The binder covered a surface of strands and loops on a bacterial CENP-V/GFA domain-containing protein, where aromatic and aliphatic side chains lay beside charged ones. All structures and effects on binding described here were inferred by computation, and none was observed experimentally.

Target sequence: MKGECFCTDIKFRITRPTLWCAHCHCSMCQRSHGAGVVTWVGCVEESVVIDDEKSRLEWFRSSEEAERGFCSNCGSSMFFRSGQWPSELHIARAMIAGNLDREPAGHAYYETHVEWMELNDQLPGRQ

Starting binder, a 63-residue minibinder: QLTIKKKVPKALSKLYIERPDDKEIESIFGEFMANLSDEKIAREILERLIRIAEENGIELDIN

Co-folded model of the target and the binder:
């Protein structure tokens, strides 16, 4: 499984099965991505090989334990890592090309979901 | 020393690696994500994951 930022300067490969996939409705994801919801894919950090020859990857410390990785050239919000999820690198699903080895399993932080976008699935966490 | 909320993701990642298509493990992950703010549910989930690991001879690295 492979992916890249919008300008393609940052590329990555996922070399082992992903751990999970979920929809996050938290306000930090909404603001950092300019989106109503962000679908994340959890990976073992060492399973993600990042190719960044132009040194475009930058990290913003969004909280005491969390950082958000983005491309400094095109602005793509690509990665998340946190002490809450030890040894994991989370990848925005939209940055991964083609098929993923799993479907989303649920919704996190639905209490802050946006009212102008309706999701119609049977996944846990919408109530 | 990891808190219970940090132990759950670590236990889940180990179980996913050992049993990559296990629907029970995937369902437990969905339950954890739906209840991220609930310490009591996180503890119940961790106990359930420990039992699954023991039943399958899988050692969790969560201490």
């Amino acid at each position: 499984m492979k992916g890249e930022c919008f300008c393609t300067d940052i590329k990555f490969r996922i070399t082992r099965p992903t751990l999970w996939c979920a929809h996050c409705h938290c306000s930090m994801c909404q603001r950092s991505h300019g989106a109503g919801v962000v679908t994340w894919v959890g990976c073992v950090e060492e399973s993600v090989v990042i190719d960044d020859e132009k040194s475009r990857l930058e990290w913003f410390r969004s909280s005491e334990e969390a950082e958000r990785g983005f491309c400094s050239n095109c602005g793509s919000s690509m990665f998340f890592r946190s002490g809450q999820w030890p040894s994991e690198l989370h990848i925005a699903r939209a940055m991964i090309a083609g098929n993923l080895d799993r479907e989303p399993a649920g919704h996190a932080y639905y209490e802050t979901h946006v009212e102008w976008m309706e999701l119609n699935d049977q996944l846990p966490g919408r109530q | 020393q990891l808190t219970i909320k940090k132990k759950v993701p670590k236990a889940l990642s180990k179980l996913y690696i050992e049993r990559p298509d296990d629907k029970e493990i995937e369902s437990i992950f969905g339950e954890f994500m739906a209840n991220l703010s609930d310490e009591k549910i996180a503890r119940e989930i961790l106990e359930r994951l420990i039992r699954i690991a023991e039943e399958n001879g899988i050692e969790l690295d969560i201490n």

The binder's first two helices lay across target Leu19, Trp20 and Trp85, and the loop after helix 2 reached target Tyr109. Substitutions always refer to the binder. Each design was made from, and compared with, the best so far, called the current lead.

## Design 1

Pro9 to Tyr and Phe32 to Met replaced residues resting on target Trp85, while Leu36 to Tyr altered the contact with target Tyr109. The design scored below the starting binder. No reliable binding mode emerged, so the loss could not be traced to one substitution.

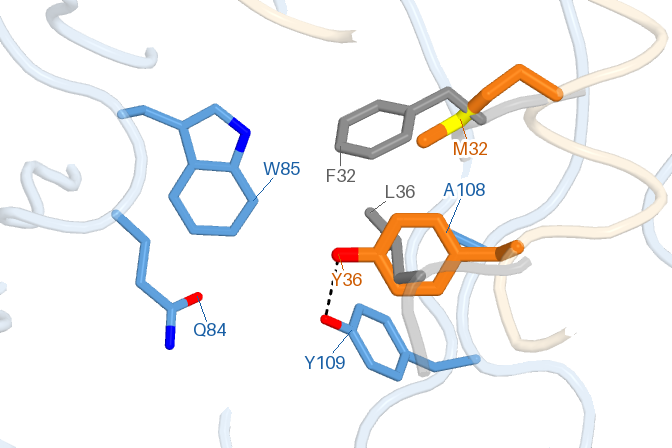
Leu36 to Tyr and Phe32 to Met are shown with target Trp85 and Tyr109, with old side chains gray, new ones orange and target residues blue. The close-ups each come from a single predicted structure, whose polar contacts are dashed; only those that persist from model to model count as bonds in the text.

## Design 2

Pro9 to Lys and Phe32 to Glu put charges beside target Trp85, and Glu26 to Asp shortened a residue that grazed target Arg102. This combination fell below the current lead. Its placement was uncertain, but charged groups may have been poor replacements for nonpolar rings against the tryptophan.

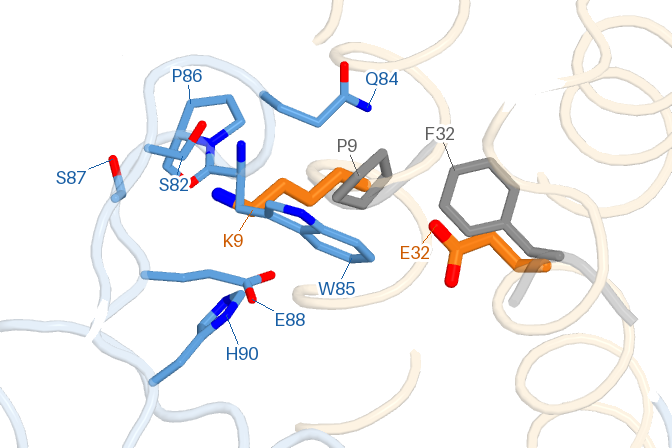
Pro9 to Lys and Phe32 to Glu are overlaid on the earlier pose near target Trp85.

## Design 3

Lys6 to Phe removed a salt bridge to target Glu65, and Pro9 to Arg changed a neighbor of target Trp85. Pro20 to Ile and Ser37 to Gly affected loop residues without steady target contacts. The design scored below the current lead, with no dependable model to explain why.

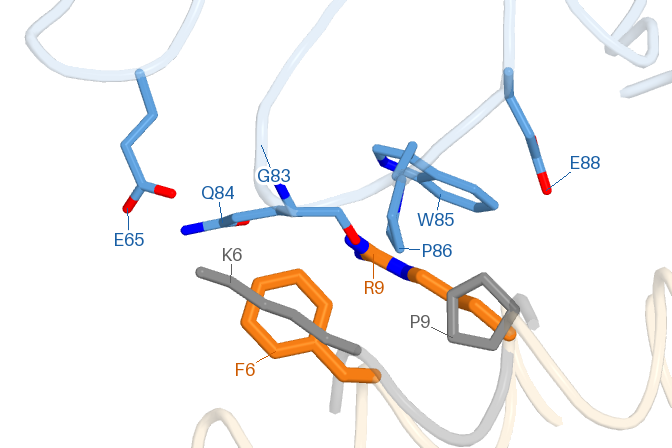
Lys6 to Phe and Pro9 to Arg are shown with target Glu65, Gln84 and Trp85.

## Design 4

Lys5 to Arg, Lys6 to Leu and Ile17 to Lys changed residues touching target Gln84, Glu65 and Val44, respectively. Phe29 to Leu removed a ring lying against target Trp20, Ala22 and Trp85. The result was below the current lead. The complex was poorly defined, though lost nonpolar packing was a plausible cause.

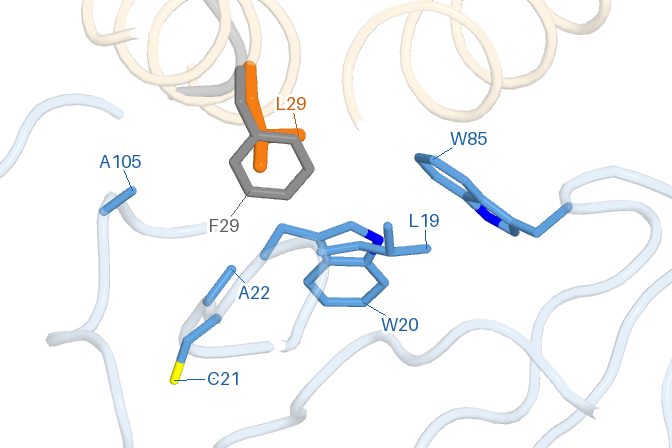
Phe29 to Leu is shown with target Trp20, Ala22 and Trp85.

## Design 5

Ser13 to Lys and Tyr16 to Phe altered contacts with target Leu19, while Phe29 to Leu and Met33 to Gln altered those with target Ala22 and Trp85. The design scored below the current lead and had no settled pose. A smaller side chain at 29 and a polar one at 33 may have covered this hydrophobic patch less well.

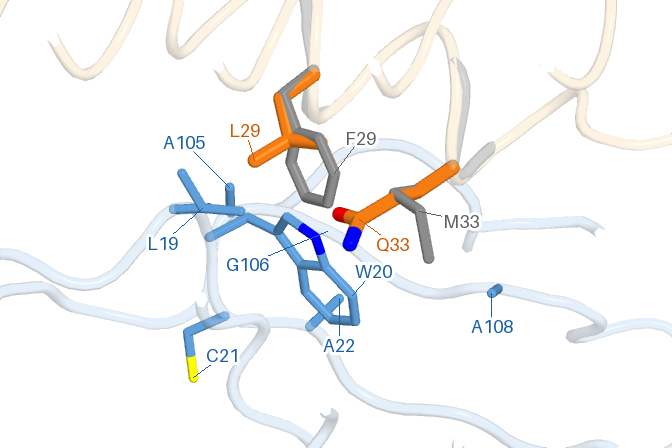
Phe29 to Leu and Met33 to Gln are overlaid on the earlier pose near target Trp20, Ala22 and Ala108.

## Design 6

Ser13 to Asn, Phe29 to Tyr and Ala34 to Leu enlarged residues touching target Leu19, Trp20 and Pro124, respectively. Together they scored below the current lead. Crowding was possible, but the model was too uncertain to show it.

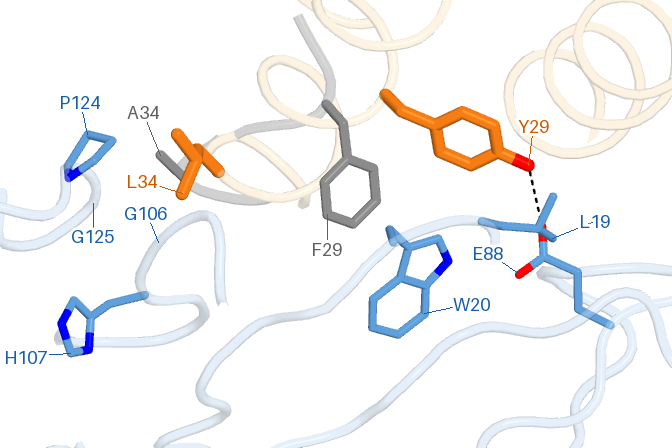
Phe29 to Tyr and Ala34 to Leu are shown with target Trp20 and Pro124.

## Design 7

Lys5 to Asn changed a residue with a backbone hydrogen bond to target Gln84, and Ile17 to Lys placed a charge by target Val44. Phe29 to Trp and Phe32 to His exchanged the rings on target Trp85. This design came in below the current lead, without a trustworthy pose. Keeping the two positions aromatic was not enough in this combination.

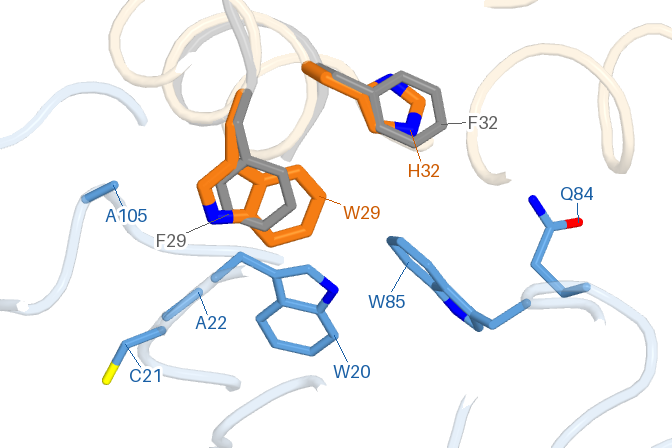
Phe29 to Trp and Phe32 to His are overlaid on the earlier pose near target Trp20 and Trp85.

## Design 8

Lys6 to Glu reversed the charge facing target Glu65, Phe29 to Tyr added a hydroxyl near target Trp20, and Ala34 to Gly removed a methyl from beside target Pro124. The design scored about level with the current lead, which was retained. Its binding mode was unresolved, so the tie was weak evidence of tolerance.

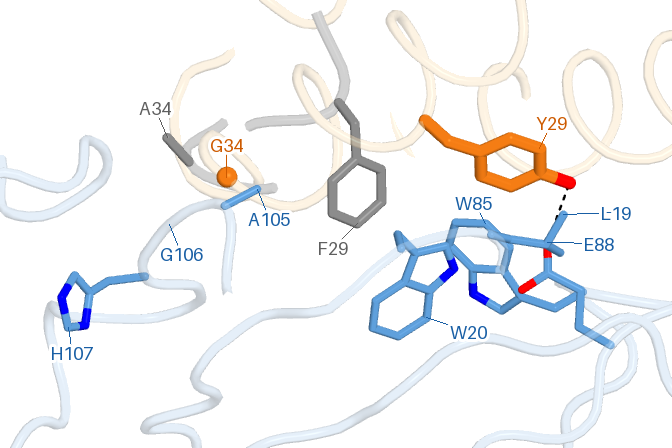
Phe29 to Tyr and Ala34 to Gly are shown with target Trp20, Trp85 and His107.

## Design 9

Lys5 to Arg, Ile17 to Leu, Phe29 to Trp and Leu36 to His changed residues meeting target Gln84, Val44, Trp20 and Tyr109, respectively. Scoring placed the design below the current lead. No convincing complex was predicted, and the cause remained open.

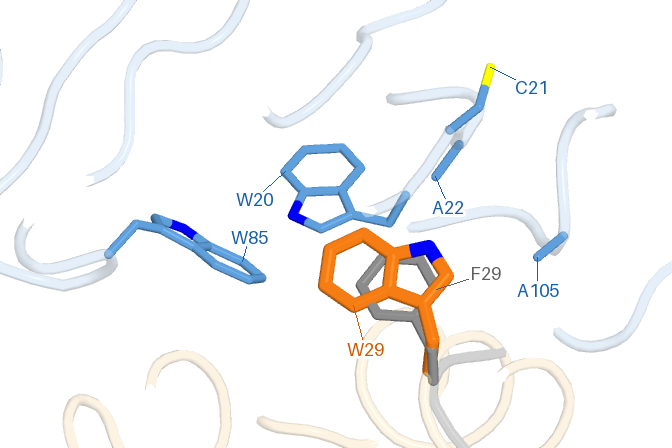
Phe29 to Trp is overlaid on the earlier pose near target Trp20, Ala22 and Trp85.

## Design 10

Tyr16 to Trp enlarged a ring on target Leu19 and Trp20, and Phe29 to His made its neighbor on Trp20 smaller and more polar. The pair scored below the current lead. The pose was again uncertain, as with every replacement of Phe29 so far, suggesting that phenylalanine suited this site, although it was never changed alone.

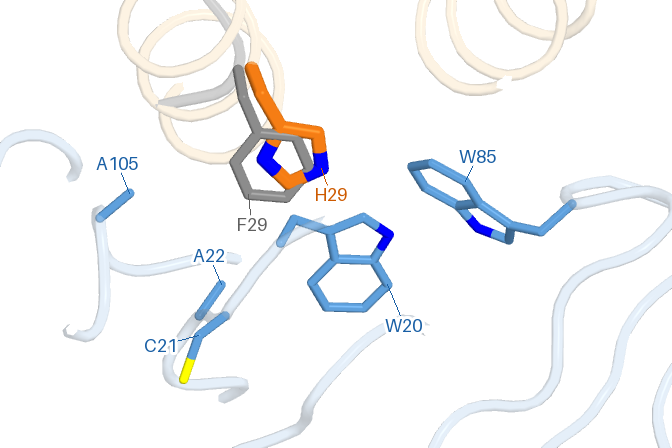
Phe29 to His is shown with target Trp20, Ala22 and Trp85.

## Design 11

Phe32 to Tyr modified a ring on target Trp85, and Ser37 to Thr changed a loop residue with no regular partner. The design was roughly even with the current lead and was not carried forward. Tyr32 kept the tryptophan contact, so a hydroxyl seemed tolerable there, and Thr37 only brushed target Tyr109. Binder Tyr16 reached target Arg102, while Lys5 lost its hydrogen bond.

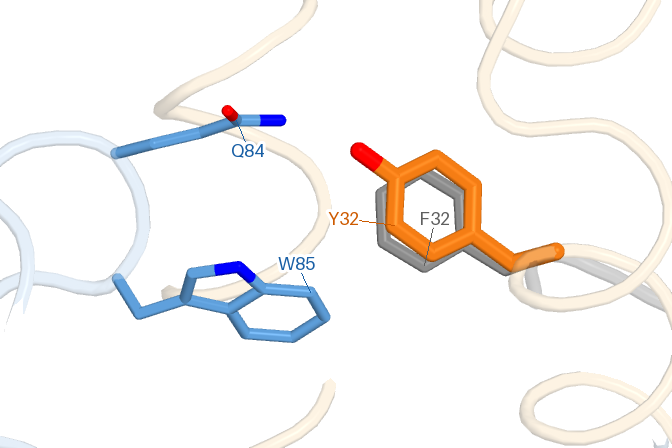
Phe32 to Tyr is shown with target Gln84 and Trp85.

## Design 12

Tyr16 to Leu and Phe32 to Met removed rings from target Leu19 and Trp85, respectively. Glu26 to Gly removed a faint contact with target Arg102, and Ser37 to Leu enlarged an unengaged residue. The design scored below the current lead and could not be placed reliably. Glycine, being flexible, may have destabilized helix 2.

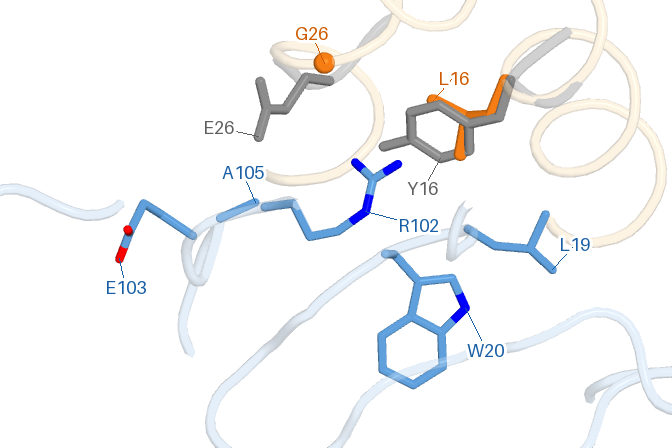
Tyr16 to Leu and Glu26 to Gly are overlaid on the earlier pose near target Leu19, Trp20 and Arg102.

## Design 13

Ser13 to Glu lengthened a residue on target Leu19, and Glu26 to Asp shortened the one skimming target Arg102. The design scored about the same as the current lead, which stayed in place. Asp26 formed a salt bridge with Arg102. Glu13 packed against target Leu19 and Val44 but approached target Glu88, where repulsion may have offset any gain.

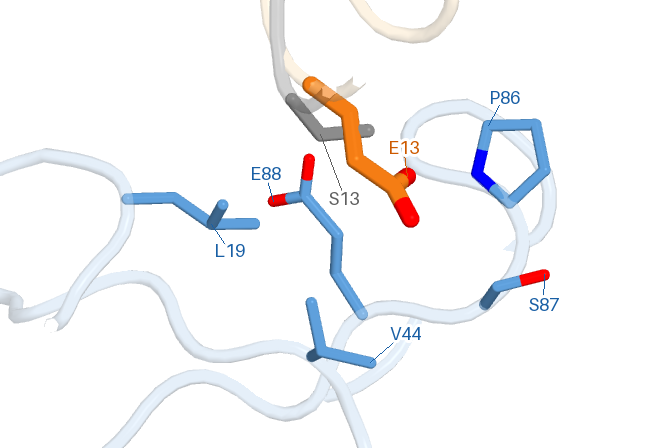
Ser13 to Glu is shown with target Leu19, Val44 and Glu88.

## Design 14

Tyr16 to Lys replaced the ring on target Leu19 and Trp20, and Phe32 to Leu replaced one on target Trp85. The outcome was below the current lead. With no firm pose, repulsion between Lys16 and nearby target Arg102 was only a conjecture.

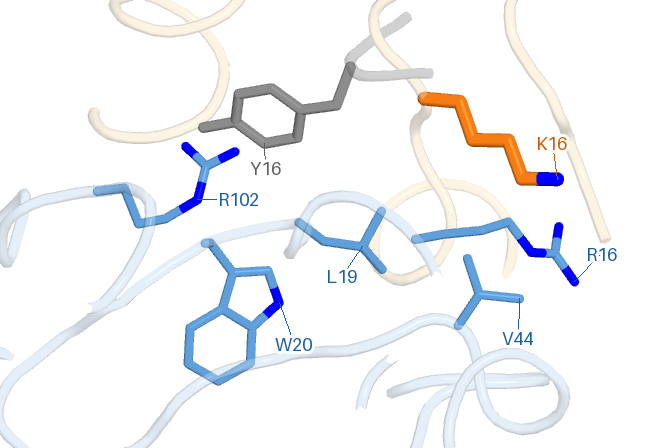
Tyr16 to Lys is overlaid on the earlier pose near target Leu19, Trp20 and Arg102.

## Design 15

Pro9 to Ile and Ser13 to Arg changed helix 1 residues touching target Trp85 and Leu19, respectively, and Ser37 to Lys gave the unengaged loop position a charge. The design scored above the current lead and replaced it.

Ile9 stayed on Trp85 and, unlike proline, could donate a backbone hydrogen bond within the helix. Arg13 kept Leu19, formed a salt bridge with target Glu88 and hydrogen-bonded to the backbone of target Pro86. Lys37 lay against target Tyr109 and paired with Glu111. These additions apparently outweighed the loss of the Lys5 hydrogen bond, the Lys6 salt bridge and the contact of Phe29 with target Ala22, though no substitution was isolated.

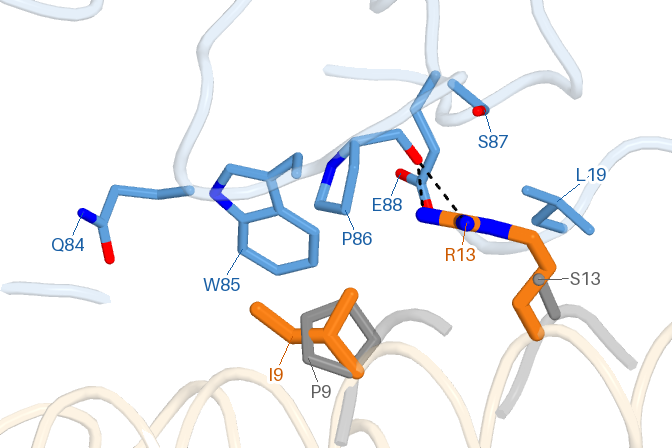
Ser13 to Arg and Pro9 to Ile are shown with target Leu19, Trp85, Pro86 and Glu88.

## Design 16

Tyr16 to Thr removed the ring on target Leu19 and Trp20. Glu26 to Asp shortened a residue that by now formed a salt bridge with target Arg102. The design scored far above the current lead, and both substitutions were carried forward.

Thr16 touched only Leu19, Asp26 kept the salt bridge, and binder Pro20 gained a backbone hydrogen bond to Arg102. The smaller threonine may have let the loop after helix 1 settle against the target, while aspartate held the arginine with a less flexible side chain. Their separate contributions were unknown.

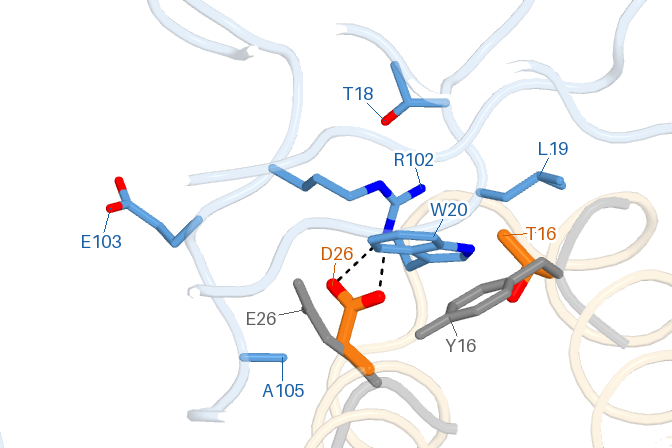
Tyr16 to Thr and Glu26 to Asp are shown with target Leu19, Trp20 and Arg102.

## Design 17

Lys6 to Gln neutralized a residue that now only grazed target Gly83 and Gln84, and Ile9 to Ala trimmed one on target Trp85. The design scored below the current lead. Both positions kept their partners, and binder Ile17 gained contact with target Val44, but Pro20 lost its hydrogen bond. That loss, or thinner coverage of Trp85 by alanine, could have been responsible.

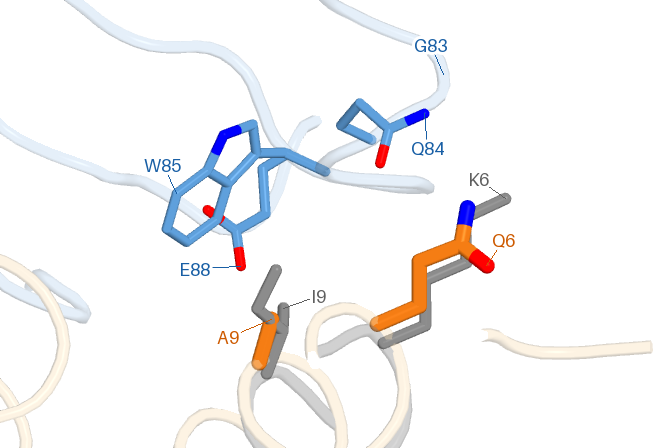
Ile9 to Ala and Lys6 to Gln are shown with target Gly83, Gln84 and Trp85.

## Design 18

Arg13 to Phe gave up the polar bonds to target Glu88 and Pro86. Lys10 to Leu, Ile28 to Leu and Ala42 to Leu changed residues with no steady hold on the target. Scoring above the current lead, this design became the new one.

Phe13 spread across target Leu19, Val44, Ser87 and Glu88, and Leu10 met target Pro86. Binder Ile17 and Phe32 regained contact with target Val44 and Trp85, respectively, while Lys37 left Tyr109. Broader nonpolar packing probably compensated for the lost salt bridge. Leu28 and Leu42 remained off the interface but might have affected the binder's fold.

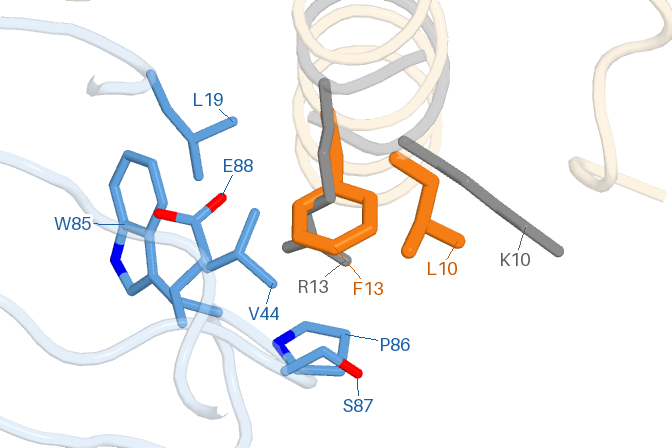
Arg13 to Phe and Lys10 to Leu are shown with target Leu19, Val44, Pro86 and Glu88.

## Design 19

Leu10 to Ile changed the residue on target Pro86, and Pro20 to Tyr replaced one that touched target Pro17 and hydrogen-bonded to Arg102. The design scored on a par with the current lead and was not adopted. Tyr20 kept Pro17 but not the hydrogen bond, Ile10 hardly reached Pro86, and binder Ile17 lost target Val44. A new hydrogen bond from binder Lys6 to the backbone of target Gly83 may have partly compensated.

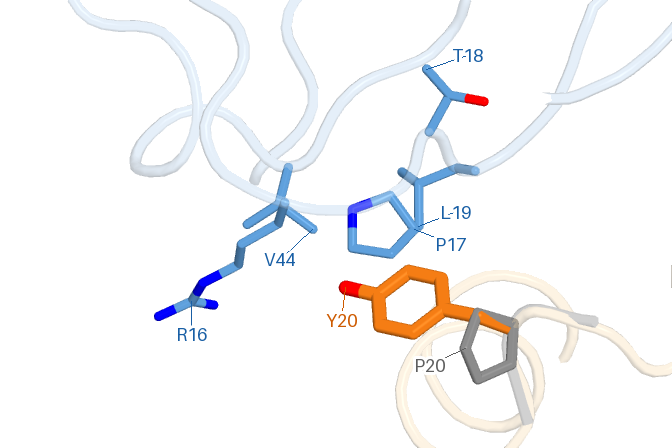
Pro20 to Tyr is shown with target Pro17, Thr18 and Leu19.

## Final design and preferences of the target

Design 18 was the best overall, scoring far above the starting binder with a confidently predicted interface. It carried Ile9, Leu10, Phe13, Thr16, Asp26, Leu28, Lys37 and Leu42.

Final sequence: QLTIKKKVILALFKLTIERPDDKEIDSLFGEFMANLKDEKILREILERLIRIAEENGIELDIN

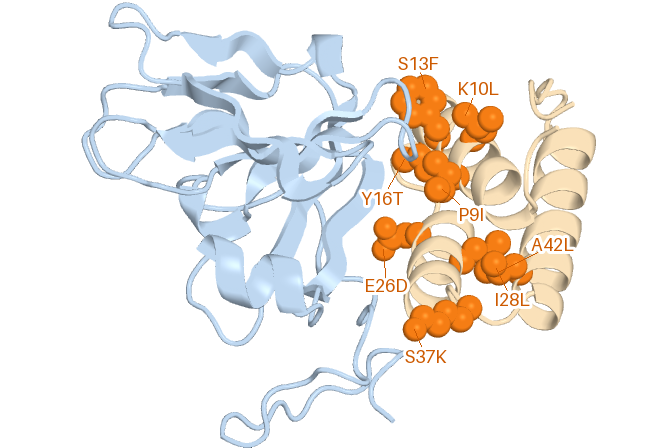
The final complex is shown with the target pale blue, the binder pale orange and side chains differing from the start as orange spheres.

The predictions favored a nonpolar center with complementary charges at its edges. Binder Ile9, Phe29, Phe32 and Met33 surrounded target Trp85, with Phe29 also on Trp20 and Met33 on Ala22 and Ala108. Position 32 appeared to accept tyrosine as well. Along helix 1, the models favored Leu10 on target Pro86, a large side chain at 13, small Thr16 on Leu19 and Ile17 on Val44. Arginine and phenylalanine at 13 both featured in improved designs, with phenylalanine in the best.

At the edges, the predictions favored Asp26 and the Pro20 backbone engaging target Arg102, and Lys37 pairing with target Glu111. Binder Ala34 and Leu36 supplied nonpolar contacts with target Pro124 and Tyr109.

The predictions argued against replacing Phe29, putting charge or alanine at 9, charging 17 or 32, and placing an acid at 13 beside target Glu88. Because every design combined substitutions, these cautions remained inferences about individual positions.